# Nanobody substitutions against an Arthrobacter protein phosphatase

The target was a serine/threonine protein phosphatase from Arthrobacter, possibly just one domain of it.

Target sequence: MVTPLPAQNTFDHLRSSDGEHVGYINLTQDGRFVPFDLLHRQRAEPMDLDEAENLLDELGLRMFTEDWWLIRDGQQEKVLICEIRRDSISVARAMPGTIAKSVDLTETIDLPLPTDRLVQTGQSA

Starting nanobody: DVQLQESGGGLVQAGGSLRLSCAASGSISDFLITGWWRQAPGKEREFVARILNNGRTYLADSVKGRFTISIDSAENTLALQMNRLKPEDTAVYYCFAVLRIRYWGQGTQVTVSS

The site spanned three stretches of the target: Asn9 to Leu14, Leu27 to Phe33, and Asp48 to Glu53. Numbering is sequential along each chain, with no antibody scheme. All structures here were modelled, so every binding effect is a prediction. Each candidate was built on the working design, meaning the best so far, and compared with it.

## 1. R100N and R102K

In CDR3, Arg100 made a backbone-to-backbone hydrogen bond with target Asp12, and Arg102 a salt bridge with target Glu53. With both substitutions in place, the binder was predicted to bind better, and it became the working design.

Both interactions survived, as backbone bonding needs no particular side chain and lysine keeps the charge. The contacts did not explain the gain.

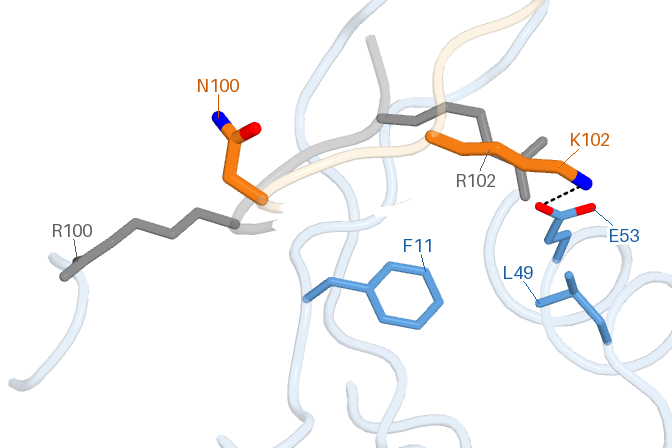
R100N and R102K near target Phe11, Leu49 and Glu53, with old side chains gray, new ones orange and target residues blue. Each close-up shows one of several predicted models, with close polar atoms joined by dashes; the discussion ignores those that don't recur across predictions.

## 2. V98T and K102E

Val98 in CDR3 rested against target Phe11, and Lys102 paired with target Glu53. This form performed far worse in the models and was dropped.

No reliable binding pose emerged. Glutamate would likely repel Glu53, while threonine brought a hydroxyl to a nonpolar contact.

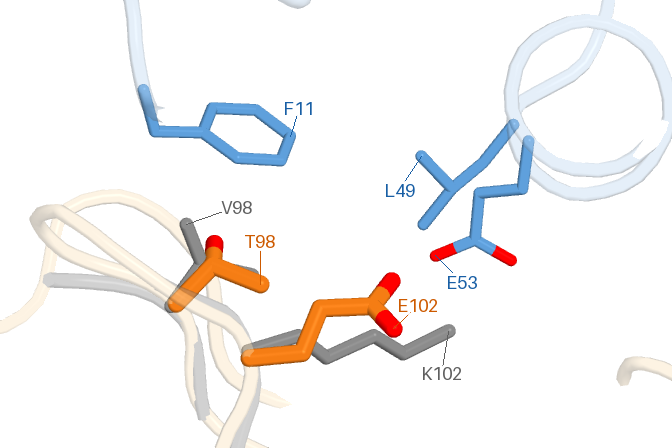
V98T and K102E overlaid on the earlier pose, near target Phe11 and Glu53.

## 3. I33Y and V98M

Ile33 in CDR1 touched target Leu27 and Phe33, while Val98 met target Phe11. The computed verdict was strongly unfavorable.

The model could not place the binder with confidence. Both replacements reach farther and may have crowded this hydrophobic patch.

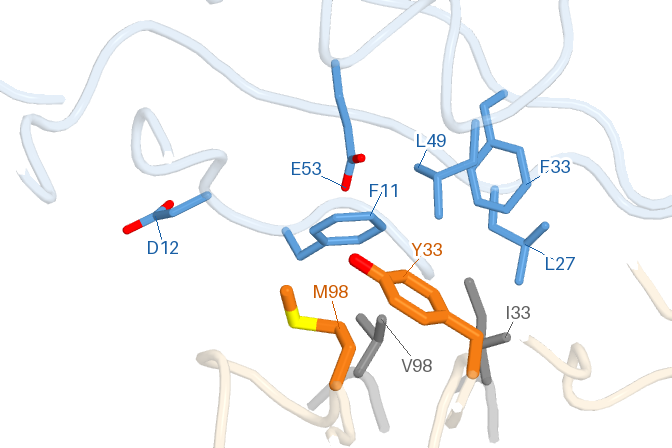
I33Y and V98M near target Phe11, Leu27 and Phe33.

## 4. L52K and L99P

Leu52 in CDR2 lay against target Leu27, and Leu99 in CDR3 only grazed target Phe11. Predicted affinity trailed the working design's by a wide margin.

The binding mode became uncertain. Lysine put a charge beside a hydrophobic residue, and proline may have distorted CDR3 next to its backbone bond.

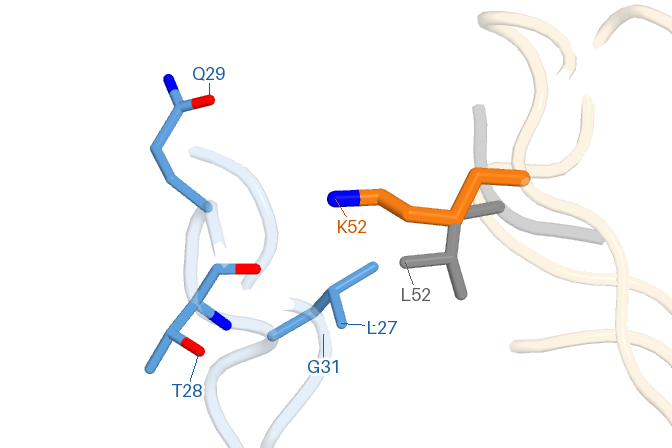
L52K overlaid on the earlier pose, near target Leu27 and Gly31.

## 5. Y58F and I101E

Tyr58 in CDR2 hydrogen-bonded to the backbone of target Asp30 and touched Gly31. Ile101 in CDR3 leaned on target Leu14. With these substitutions, the modelled binder bound less well and was set aside.

Phe58 touched both loop residues but had no hydroxyl to bond with. Glu101 merely brushed target Phe11, Asp12 and Leu14, and binder Leu32 lost its Phe11 contact. Either the missing bond or the poorer packing could have been responsible.

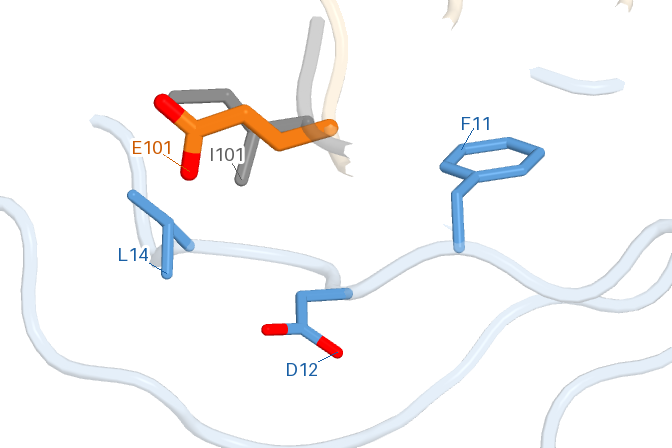
I101E near target Phe11, Asp12 and Leu14.

## 6. N53I and F96I

Asn53 in CDR2 hydrogen-bonded to target Asn9, whereas Phe96 had no consistent target contact. This form was predicted to perform about on a par with the working design, which stayed.

Ile53 only skimmed target Leu27, Ile96 stayed out of contact, and binder Ile33 lost Leu27. Binder Asn54 replaced Arg56 in bonding to the backbone of target Gln29. The Asn9 bond appeared dispensable.

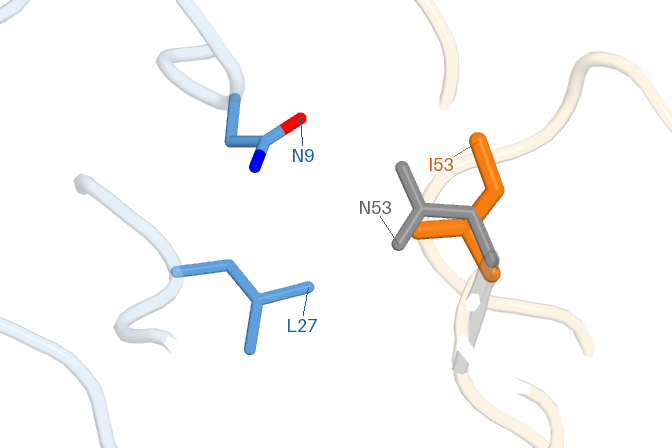
N53I near target Asn9 and Leu27.

## 7. I33A and V98F

Ile33 sat against target Leu27 and Phe33, and Val98 against target Phe11. The prediction for this pair was heavily unfavorable.

No convincing complex formed. Alanine may have left a gap and phenylalanine overfilled its space, so trading bulk between the positions did not seem to compensate.

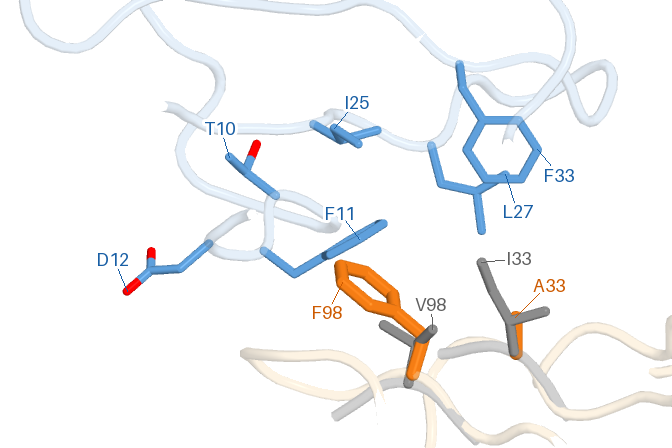
I33A and V98F overlaid on the earlier pose, near target Phe11, Leu27 and Phe33.

## 8. L32Q and Y58M

Leu32 in CDR1 covered target Asn9 and Phe11, while Tyr58 bonded to target Asp30's backbone and touched Gly31. Expected affinity fell far below the working design's.

The pose was unresolved. Glutamine probably suited Phe11 poorly, and methionine could not replace the tyrosine's hydrogen bond.

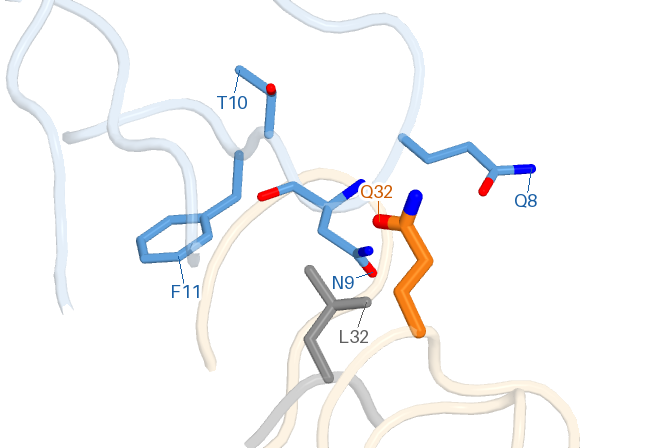
L32Q near target Asn9 and Phe11.

## 9. R50D and V98E

Arg50 in CDR2 lay against target Phe33 and formed a salt bridge with Asp48. Val98 contacted target Phe11. With both made acidic, the binder was predicted to bind much worse.

It found no dependable pose. Asp50 would face a like charge, and Glu98 would likely pay to shed water against an aromatic ring.

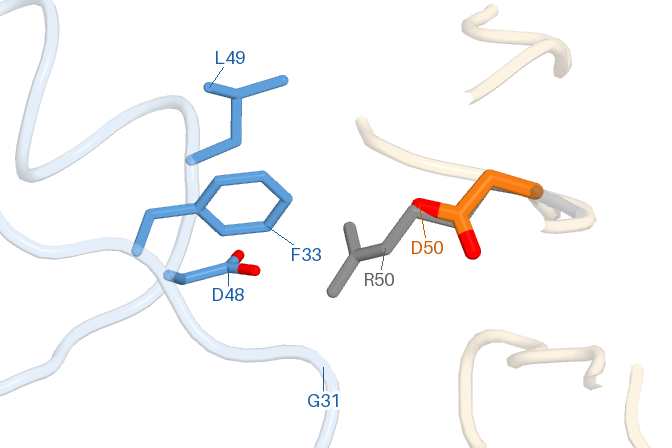
R50D overlaid on the earlier pose, near target Phe33 and Asp48.

## 10. N53M, Y58Q and F96Y

Asn53 bonded to target Asn9, Tyr58 engaged target Asp30 and Gly31, and Phe96 made no lasting contact. In the models this form roughly matched the working design and was not adopted.

Met53 grazed Asn9, Tyr96 stayed clear, and Gln58 bonded to Gly31's backbone, plausibly standing in for the tyrosine. Binder Arg56 traded its bond to target Gln29 for packing against Asp30, and binder Ile33 lost target Leu27.

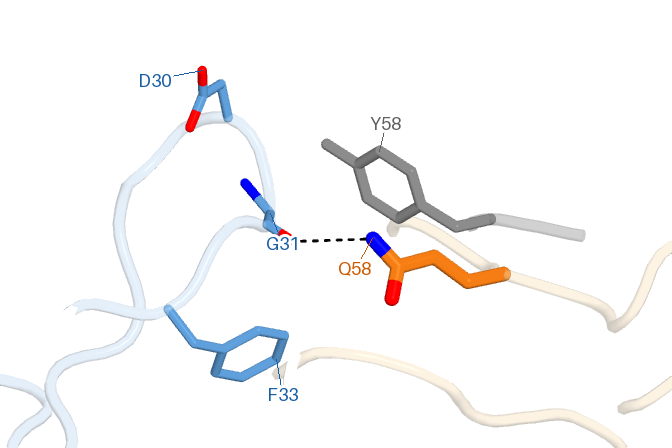
Y58Q near target Asp30, Gly31 and Phe33.

## 11. D30S and Y58Q

The binder's own Asp30, in CDR1, had no steady partner, while Tyr58 engaged target Asp30 and Gly31. The computed effect was favorable, making this the new working design.

Ser30 also lacked steady contacts. Gln58 again bonded to Gly31's backbone, binder Asn54 gained a bond to target Gln29's backbone, and binder Ile33 lost target Leu27. Removing a negative charge may have helped against this acidic target, but neither substitution was tested alone.

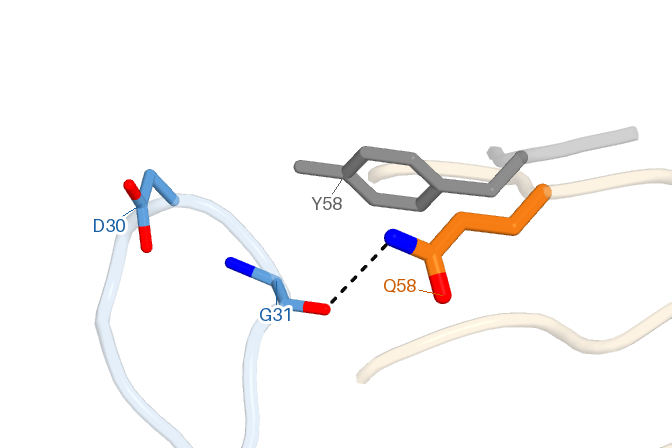
Y58Q near target Asp30 and Gly31.

## 12. R50K, L52F and I101V

Arg50 engaged target Phe33 and Asp48, Leu52 touched target Leu27 and Gly31, and Ile101 met target Asp12 and Leu14. Predicted affinity lagged far behind the working design's.

No trustworthy pose remained, although charge and hydrophobic character were preserved. Shape and reach presumably mattered at one or more of these positions.

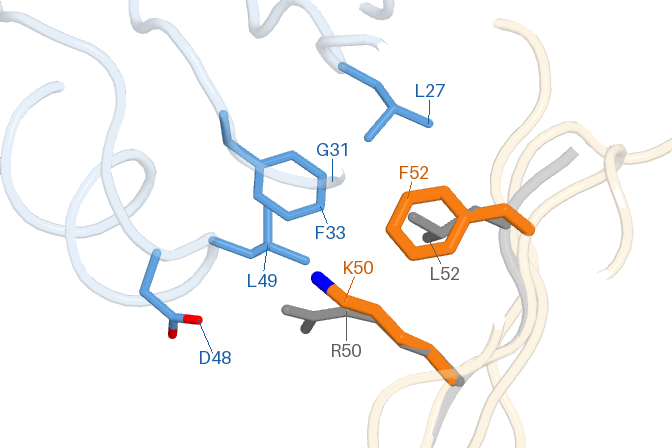
R50K and L52F overlaid on the earlier pose, near target Leu27, Phe33 and Asp48.

## 13. R56I, Q58L and N100Y

Arg56 in CDR2 rested on target Asp30, Gln58 bonded to target Gly31's backbone, and Asn100 paired backbones with target Asp12. With these substitutions, modelled binding was weaker, and the working design stood.

Tyr100 kept the backbone bond, but Ile56 only brushed the target loop and Leu58 lost steady contact. Binder Arg50 and Asn53 also lost their links to target Asp48 and Asn9. The loop seemed to prefer polar partners.

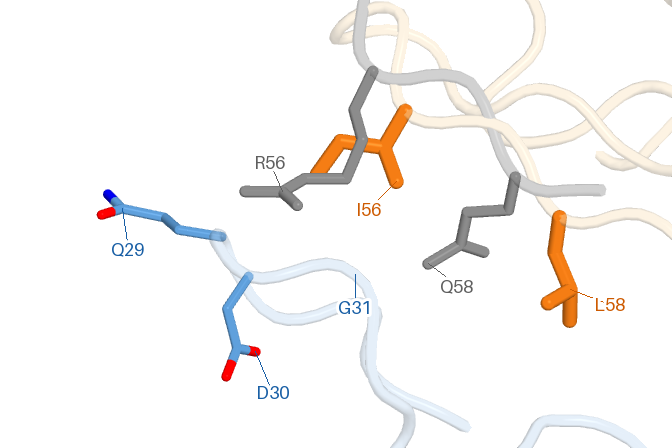
R56I and Q58L near target Gln29, Asp30 and Gly31.

## 14. I33P and N53V

Ile33 now touched target Phe11 and Phe33, and Asn53 bonded to target Asn9. This form performed much worse in the prediction.

Its placement was unreliable. Since isoleucine and methionine had been tolerated at 53, proline disturbing the backbone at 33 was the likelier cause.

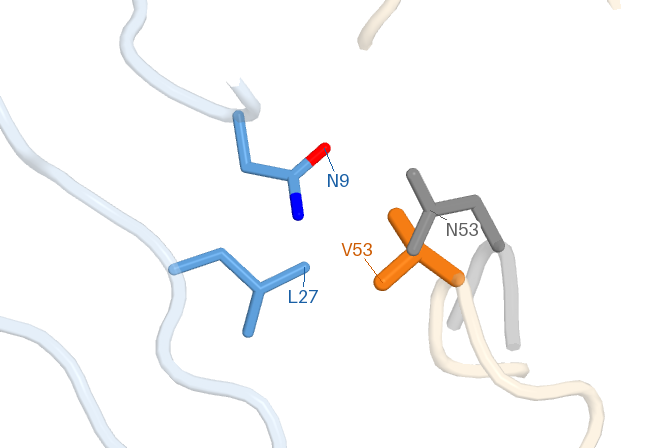
N53V overlaid on the earlier pose, near target Asn9 and Leu27.

## 15. I33R, R50P and N53T

Ile33 contacted target Phe11 and Phe33, Arg50 engaged target Phe33 and Asp48, and Asn53 bonded to target Asn9. The modelled result was sharply unfavorable.

No clear pose was found. Arginine probably fitted the aromatic patch badly, while proline removed the salt bridge partner and may have strained its strand.

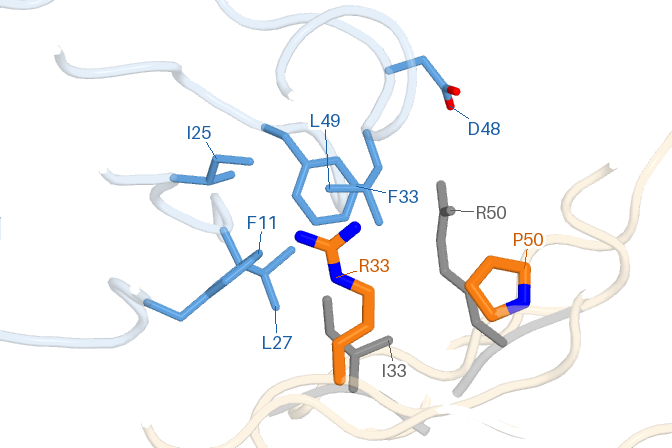
I33R and R50P overlaid on the earlier pose, near target Phe11, Phe33 and Asp48.

## 16. I33V, R56K and V98I

Ile33 touched target Phe11 and Phe33, Arg56 lay against target Asp30, and Val98 met target Phe11. Predicted affinity exceeded the working design's, so all three substitutions were kept.

Val33 retained Phe33, Ile98 packed against Phe11, and Lys56 hydrogen-bonded to Asp30's backbone. Moving one carbon from position 33 to 98 may have refined the fit, though the new bond could equally have contributed.

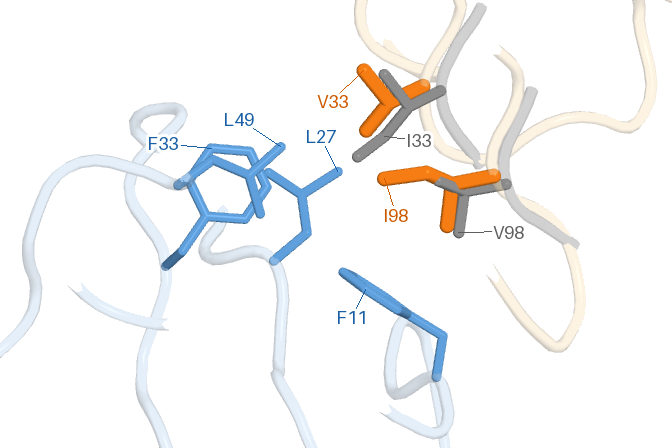
I33V and V98I near target Phe11, Leu27 and Phe33.

## What this target wants from a binder

Candidate 16 was the best overall, carrying D30S, I33V, R56K, Y58Q, V98I, R100N and R102K. It was predicted to bind far better than the starting nanobody, with moderate confidence in the interface.

Final sequence: DVQLQESGGGLVQAGGSLRLSCAASGSISSFLVTGWWRQAPGKEREFVARILNNGKTQLADSVKGRFTISIDSAENTLALQMNRLKPEDTAVYYCFAILNIKYWGQGTQVTVSS

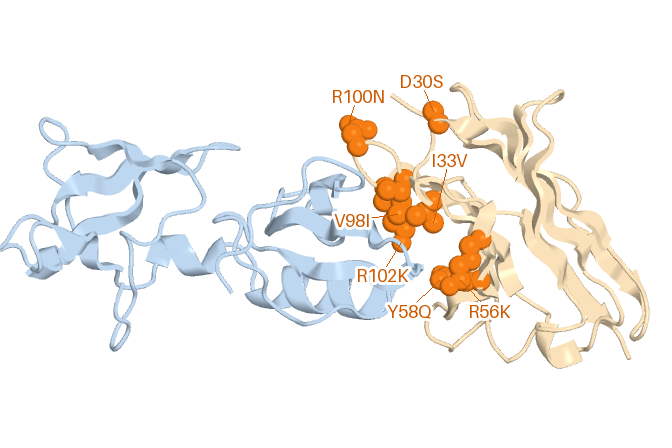
The final complex, with the target pale blue, the binder pale orange and side chains that differ from the start as orange spheres.

The predictions favored valine or isoleucine at binder positions 33 and 98, against target Phe33 and Phe11. Around them, binder Leu32, Leu52 and Ile101 covered target Phe11, Leu27 and Leu14.

They also favored positive charges at binder Arg50 and Lys102, opposite target Asp48 and Glu53, and hydrogen-bond donors at 54, 56 and 58 for the backbone of target Gln29 to Gly31. Position 100 bonded to target Asp12 through its backbone, while 53 and 96 tolerated some change.

The models argued against acidic residues facing the target's carboxylates, prolines in the binding loops, nonpolar replacements at 56 and 58, and polar residues or large size changes in the hydrophobic patch. Because substitutions always came in groups, these preferences remain inferences.